Interviewer: What is the target?

Designer: ArsD, the arsenical resistance operon trans-acting repressor from Desulfocurvibacter africanus, or possibly one domain of it. The site is a mostly helical surface with adjoining loops.

Interviewer: The target sequence is MPNVIIDLYIPHASCPCSPARNDPKADRFNTLLLDLKEQRPGLAYRVFALNTHFAMFKTNLQVAAVLRDEGHDALPLIFVEGELRFKGSYPVREELEAVLNERENTGRLGA

The starting binder, a nanobody, is QVQLQESGGGLVQPGGSLRLSCAASGTIANSDYMGWYRQAPGKERELVASILFGRVTYYAESVEGRFTISRDNVKNTLYLQMNSLKPEDTAMYYCRDNDTESWGQGTQVTVSS

Co-folded model of the target and the binder:
């Protein structure tokens, strides 16, 4: 049972079928998430992309509000437990870990 | 109720440009999610470009860098600027309001030397 959920809203989900369109920054962040998930049993993440989940960007009201105001350049949007923590660029490992450690300390996540 | 009317199609040489327009009658002022689709003979209809909130765009790989989708909320009109056209772009092009699931009747684009 996951204790912390990260939700990603990104412009394009990587596909082996179209490697020229894949974003190296998004790919590196996905690798980071996979590595963190192995190290943190309670971590889960979900990915929503314009090329696969376009309607989700409209139906999530927080996402919709940011995109209406700031446009395409606000992507990626990265939520931790429903709270928007990063936008416009992908955090480095240390920045993301700081947010995750904050949640563990506050939530007593010893599971 | 949304009624969609495409225009701007035609015959053009490879490397040429066309601008498609999709005028809405009724109201599309609150439509958040619109797109252009195309269907070539013998193929399934495919997404060409979509636009969300008039600001967030997505393009099929085959047209990225050559086509630009935009929306004029004052005129209630959706546009598709098509540059560097190739014979492979030959198709019937349709405007769609994805919120109401409404389609236009289509406008033919033919790219031939």
């Amino acid at each position: 049972m996951p204790n912390v959920i990260i939700d990603l809203y990104i412009p394009h989900a990587s596909c082996p079928c179209s490697p020229a369109r894949n974003d190296p920054k998004a790919d590196r962040f996905n690798t980071l998430l996979l590595d963190l998930k192995e190290q943190r049993p309670g971590l889960a993440y979900r990915v929503f992309a314009l090329n696969t989940h376009f309607a989700m960007f409209k139906t999530n009201l927080q996402v919709a509000a940011v995109l209406r105001d700031e446009g395409h350049d606000a992507l990626p949007l990265i939520f931790v437990e429903g709270e928007l923590r990063f936008k416009g660029s992908y955090p480095v490992r240390e920045e993301l870990e700081a947010v995750l450690n904050e949640r563990e300390n506050t939530g007593r996540l010893g599971a | 109720q949304v009624q969609l009317q495409e225009s701007g199609g035609g015959l053009v040489q490879p490397g040429g440009s066309l601008r498609l327009s999709c005028a809405a009658s009724g109201t599309i002022a609150n439509s958040d999610y619109m797109g252009w689709y195309r269907q070539a003979p013998g193929k399934e209809r495919e997404l060409v470009a979509s636009i969300l909130f008039g600001r967030v765009t997505y393009y099929a790989e085959s047209v990225e860098g050559r086509f630009t989708i935009s929306r004029d909320n004052v005129k209630n009109t959706l546009y598709l600027q098509m540059n560097s056209l190739k014979p492979e772009d030959t198709a019937m092009y349709y405007c769609r309001d994805n919120d109401t699931e409404s389609w236009g009747q289509g406008t033919q684009v033919t790219v031939s030397s």

Numbering runs sequentially along each chain, not by an antibody scheme. How do they meet?

Designer: The binder's CDR2 lies across the target's L50, F54, F57 and L67, while acidic binder residues face the target's R21, K58 and R68. All structures and binding effects here are a model's predictions, not measurements.

Interviewer: The first candidate carries S50T and L52D, both in CDR2. How does it fare?

Designer: It comes out far behind in the prediction. In the baseline, our best design so far, both residues touch target F54, and binder L52 also meets target F57. The candidate has no reliable pose. A charge against those aromatic rings is probably costly, though the edits aren't separated.

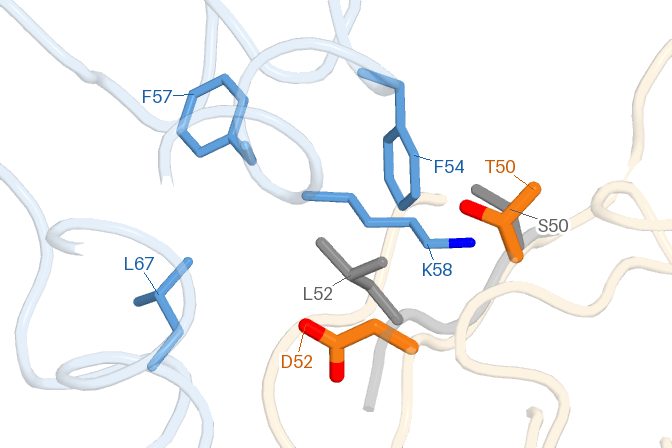
L52D and S50T overlaid on the baseline pose near target F54 and F57, with old side chains gray, new ones orange and target residues blue. The close-ups each come from a single predicted structure, whose polar contacts are dashed; a bond that most other predictions lack is treated as absent in the text.

Interviewer: What about Y33I in CDR1, with L52F?

Designer: The calculation disfavors it. Both original residues rest on target F54, and no dependable pose emerges after the swap. The replacements are hydrophobic, so shape may matter as well as greasiness.

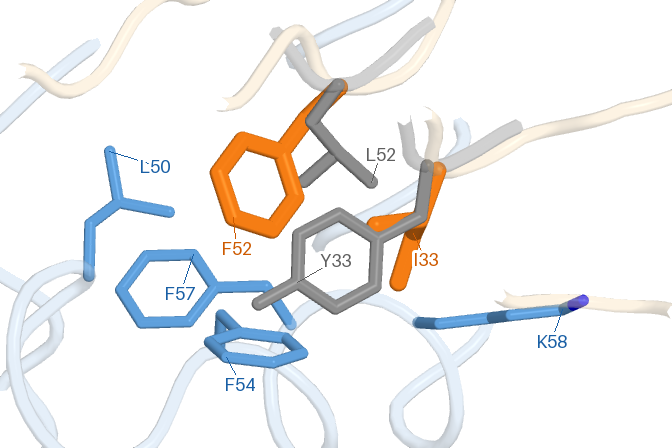
L52F and Y33I near target L50, F54, F57 and K58.

Interviewer: And D32P with S50F?

Designer: The modelled interaction gets much weaker. Binder D32 forms salt bridges with target K58 and R68, which proline cannot do, and phenylalanine may crowd target F54. With the pose uncertain, either could be responsible.

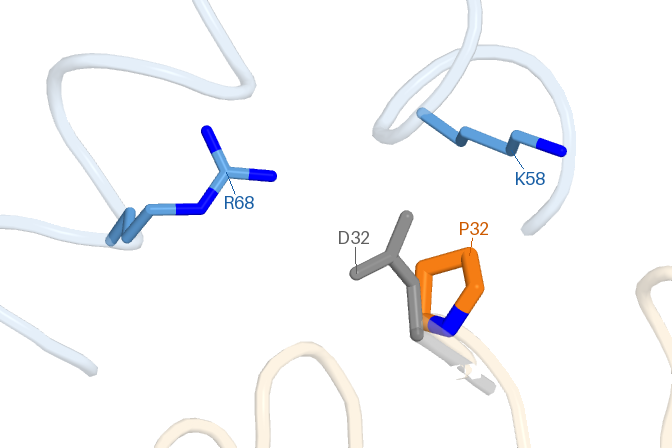
D32P near target K58 and R68.

Interviewer: What does S50Q do alone?

Designer: It comes out ahead in the prediction and becomes the baseline. Like serine, glutamine touches target F54, and its longer, flexible side chain may cover the ring better. The gain comes even though binder D32 loses its salt bridge to target K58.

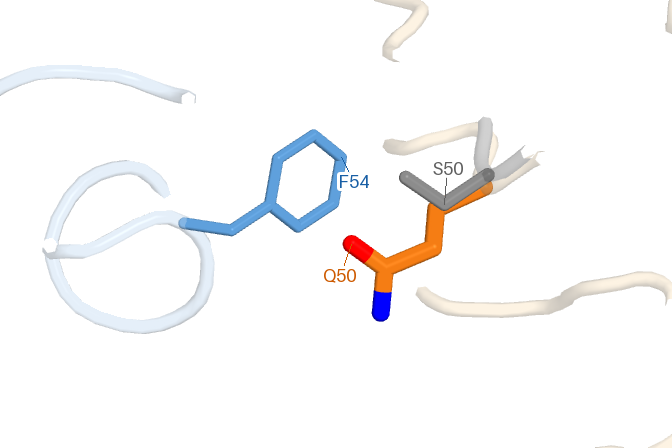
S50Q beside target F54.

Interviewer: How about T57A in CDR2, with E101D in CDR3?

Designer: The calculation favors the pair, so both carry forward. Binder T57 grazes target L50, F54 and H72, alanine grazes just L50 and H72, and position 101 has no lasting contact either way. Binder V56 picks up target G71, perhaps as the loop settles, but the contacts explain little.

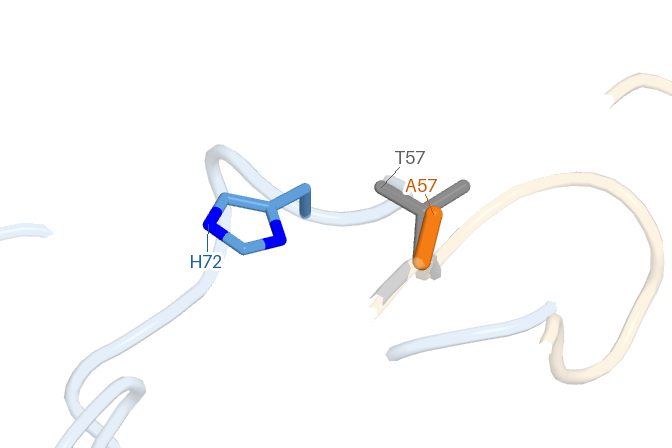
T57A beside target H72.

Interviewer: What happens with Y58N?

Designer: The prediction is about level, and the baseline stays. The binder's tyrosine hydrogen-bonds to target R21 and lies against R21, L50, N51 and F54. Asparagine keeps only N51 and F54, which suggests the large ring is dispensable.

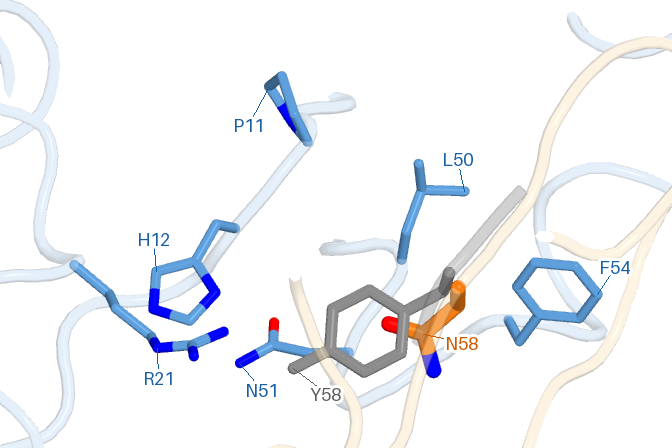
Y58N near target R21, L50, N51 and F54.

Interviewer: And D32Y together with D99H in CDR3?

Designer: That falls far behind in the prediction. In the baseline, binder D32 pairs with target R68 and binder D99 with target K58. The candidate removes both negative charges and finds no convincing pose, so this basic patch probably needs an acidic partner.

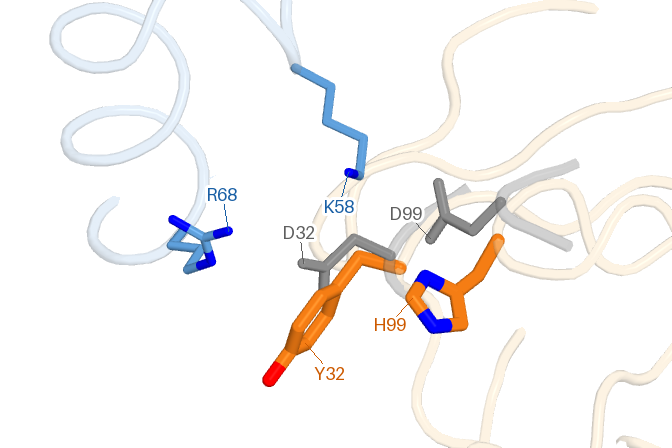
D99H and D32Y overlaid on the baseline pose near target K58 and R68.

Interviewer: What comes of F53L with Y58E?

Designer: It is strongly disfavored by the calculation. Binder F53 spans target K58, A64, L67 and R68, and the smaller leucine loses K58. Glutamate hydrogen-bonds to the backbone of target N51 and keeps F54, but gives up R21 and L50. Binder R55 gains packing on target R68, while binder V56 loses target G71. Reduced coverage or a charge beside a hydrophobic patch could each contribute.

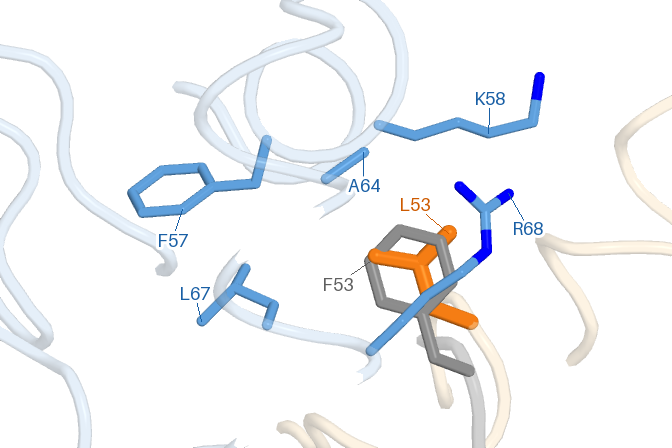
F53L among target F57, K58, A64, L67 and R68.

Interviewer: Suppose Q50S and A57T restore the starting residues.

Designer: The modelled interaction gets weaker. Serine loses the glutamine's contact with target F54, and binder L52 and Y58 leave that ring too. Gains elsewhere don't compensate, including a backbone hydrogen bond from binder T57 to target H72 and the restored salt bridge from binder D32 to target K58. Covering F54 seems to matter more.

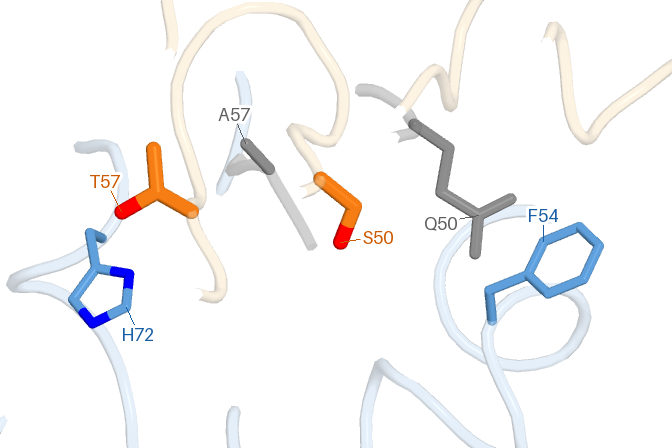
A57T and Q50S near target F54 and H72.

Interviewer: What about R55Y, also in CDR2?

Designer: It trails by a wide margin in the prediction. The binder's arginine hydrogen-bonds to the backbone of target R68, D69 and E70, at the end of a helix, where exposed carbonyls suit a positive charge with several donors. Tyrosine cannot reproduce that, and its pose is unresolved.

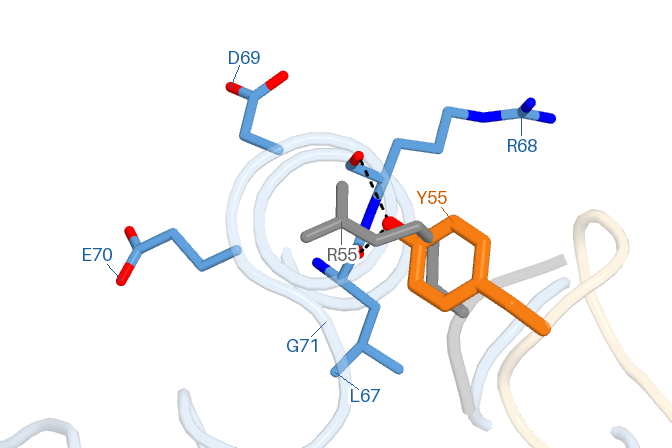
R55Y near target R68, D69, E70 and G71.

Interviewer: And the neighboring edit, V56T?

Designer: The modelled interaction weakens sharply. The binder's valine nestles against target L50, L67 and G71, whereas threonine holds only L50. They are nearly the same shape, so the likely problem is a hydroxyl among leucines.

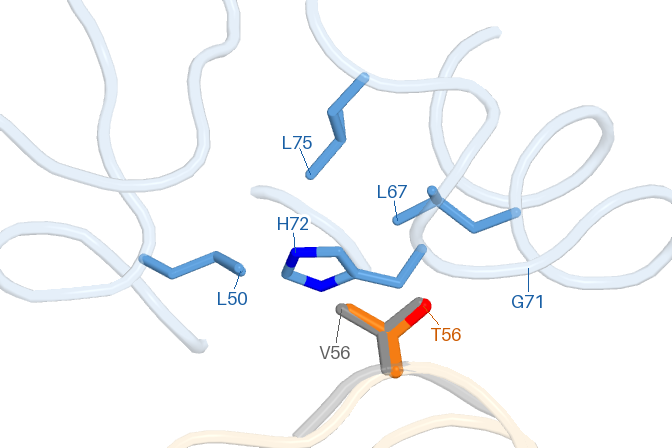
V56T near target L50, L67, G71 and H72.

Interviewer: How does Y58N do when paired with I51D?

Designer: This candidate is favored by the calculation and becomes the baseline. Binder position 51 only brushes target F54, before and after. Asparagine keeps target L50, N51 and F54 but drops R21. Binder R55 gains a backbone-to-backbone hydrogen bond with target H72, and binder E64 now lies against target R21, while binder V56 loses target G71 and binder Y59 loses its bond to R21. Since Y58N alone is level, I51D appears to help, at least in this pairing, perhaps by shifting the loop.

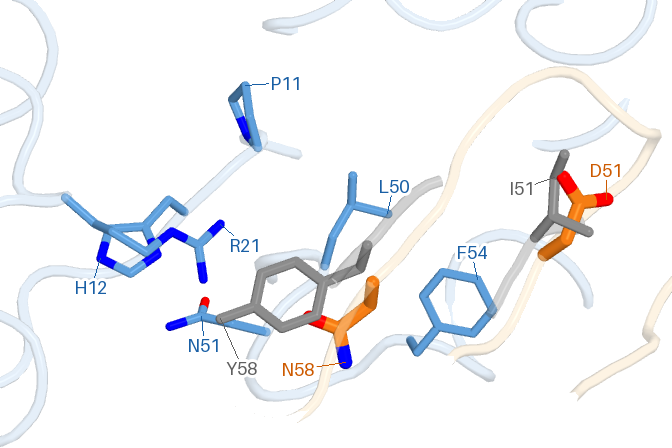
Y58N and I51D near target R21, L50, N51 and F54.

Interviewer: What about L52I with A57F?

Designer: It lands far behind in the prediction. Binder L52 fits against target F54, F57 and K58, while binder A57 only skims target L50 and F54. No trustworthy pose results, so I can only infer that isoleucine's branching or phenylalanine's bulk disturbs the fit.

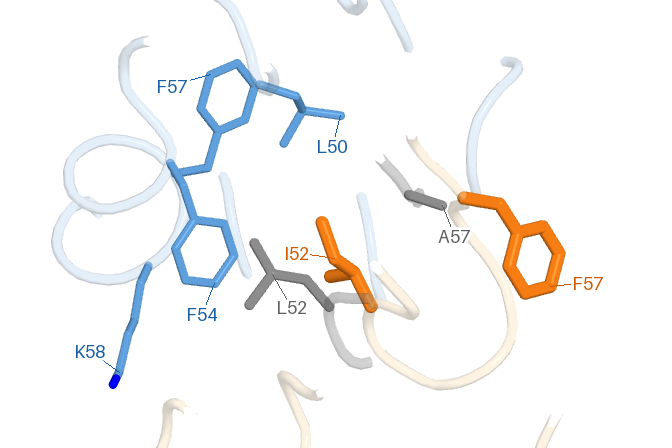
L52I and A57F near target L50, F54, F57 and K58.

Interviewer: What does Y33S do?

Designer: The calculation disfavors it. The binder's tyrosine sits against target F54, which serine scarcely reaches. Binder V56 regains target G71, but that apparently cannot replace the aromatic contact.

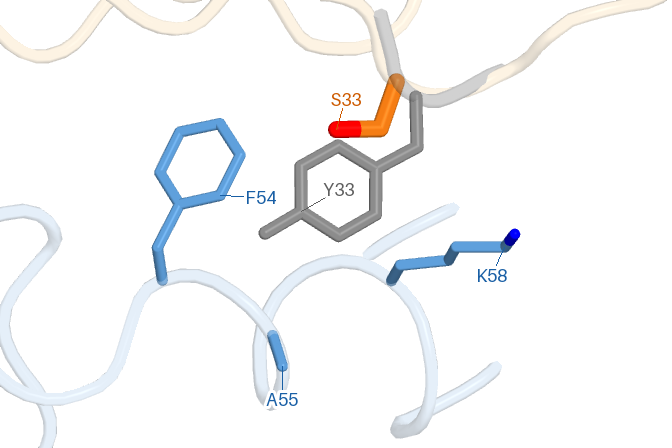
Y33S near target F54, A55 and K58.

Interviewer: And V56L with N58V?

Designer: The modelled interaction is much weaker. Leucine touches the same target residues as binder V56: L50, L67 and H72. At binder position 58, valine keeps target L50 and F54 but loses N51. Binder R55 loses its backbone bond to target H72, though it gains contact with target E70, as binder Y33 does with target K58. Extra bulk may displace the loop, but neither edit is isolated.

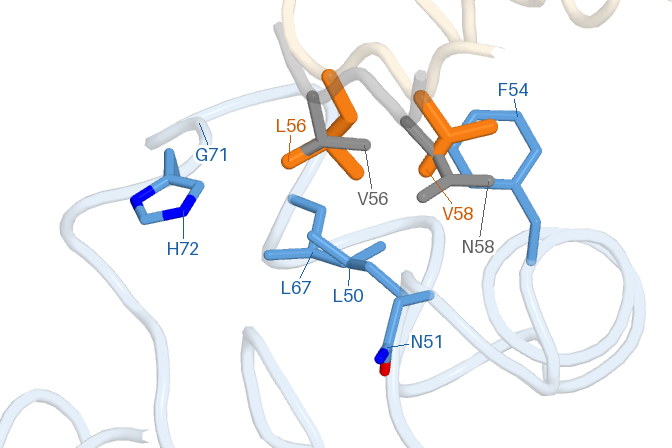
V56L and N58V near target L50, N51, F54, L67 and H72.

Interviewer: How does V56T fare on this baseline?

Designer: Again the calculation puts it far behind. Threonine keeps target L50 but loses L67 and H72. The repeat supports the inference that this spot needs a nonpolar side chain.

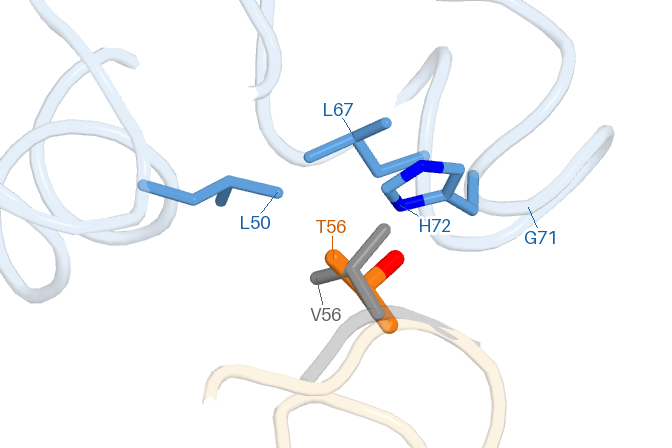
V56T near target L50, L67, G71 and H72.

Interviewer: What about R55V with N58R?

Designer: It is heavily disfavored by the calculation, and no pose is well defined. Valine cannot supply binder R55's side-chain hydrogen bonds to the backbone of target R68, D69 and E70. Arginine may also fit poorly where binder N58 meets target L50, N51 and F54.

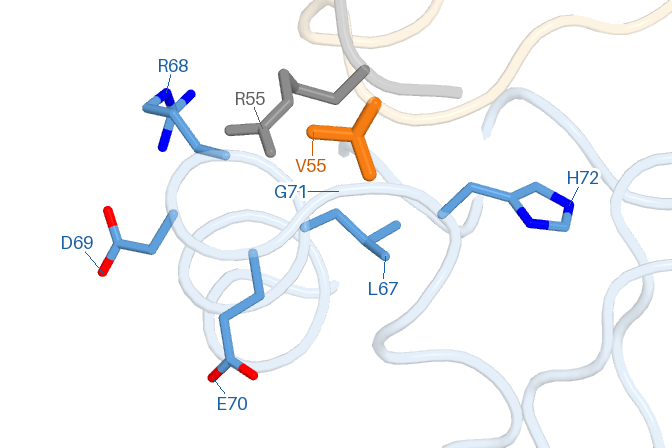
R55V overlaid on the baseline pose near target R68, D69, E70 and H72.

Interviewer: Which design comes out best overall?

Designer: The one carrying S50Q, I51D, T57A, Y58N and E101D. It is far ahead of the start in the prediction, with a moderately confident interface. Its sequence is QVQLQESGGGLVQPGGSLRLSCAASGTIANSDYMGWYRQAPGKERELVAQDLFGRVANYAESVEGRFTISRDNVKNTLYLQMNSLKPEDTAMYYCRDNDTDSWGQGTQVTVSS

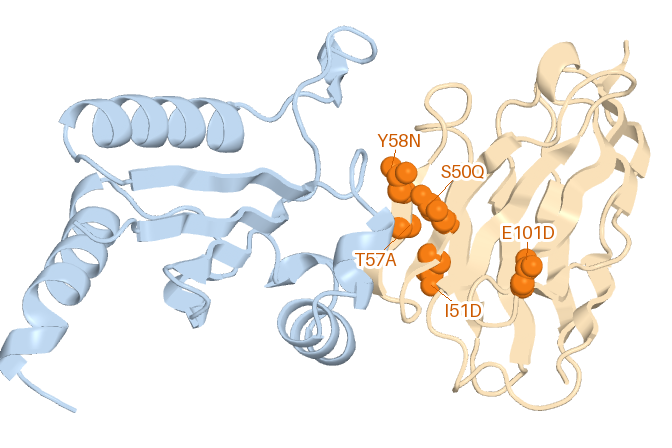
The whole final complex, with the target pale blue, the binder pale orange and side chains that differ from the start as orange spheres.

Interviewer: So what does this target want from a binder?

Designer: The predictions favor surrounding target F54 with the binder's aromatic Y33, flexible Q50 and aliphatic L52. They favor a small nonpolar valine at binder 56 against target L50 and L67, and arginine at binder 55 to cap the target helix at R68 to E70. Binder 58 can be tyrosine or asparagine.

On evidence from paired edits, they also favor binder F53 along that helix, binder D32 and D99 facing target R68 and K58, alanine at binder 57, and aspartate at 51, whose role is unclear. Binder E61 and E64 contact target S18 and R21 but are never varied.

The calculation argues against shrinking binder Y33, making V56 polar or replacing R55. Less certainly, it warns against changing L52, adding bulk at 57, or removing the acids opposite the target's basic patch.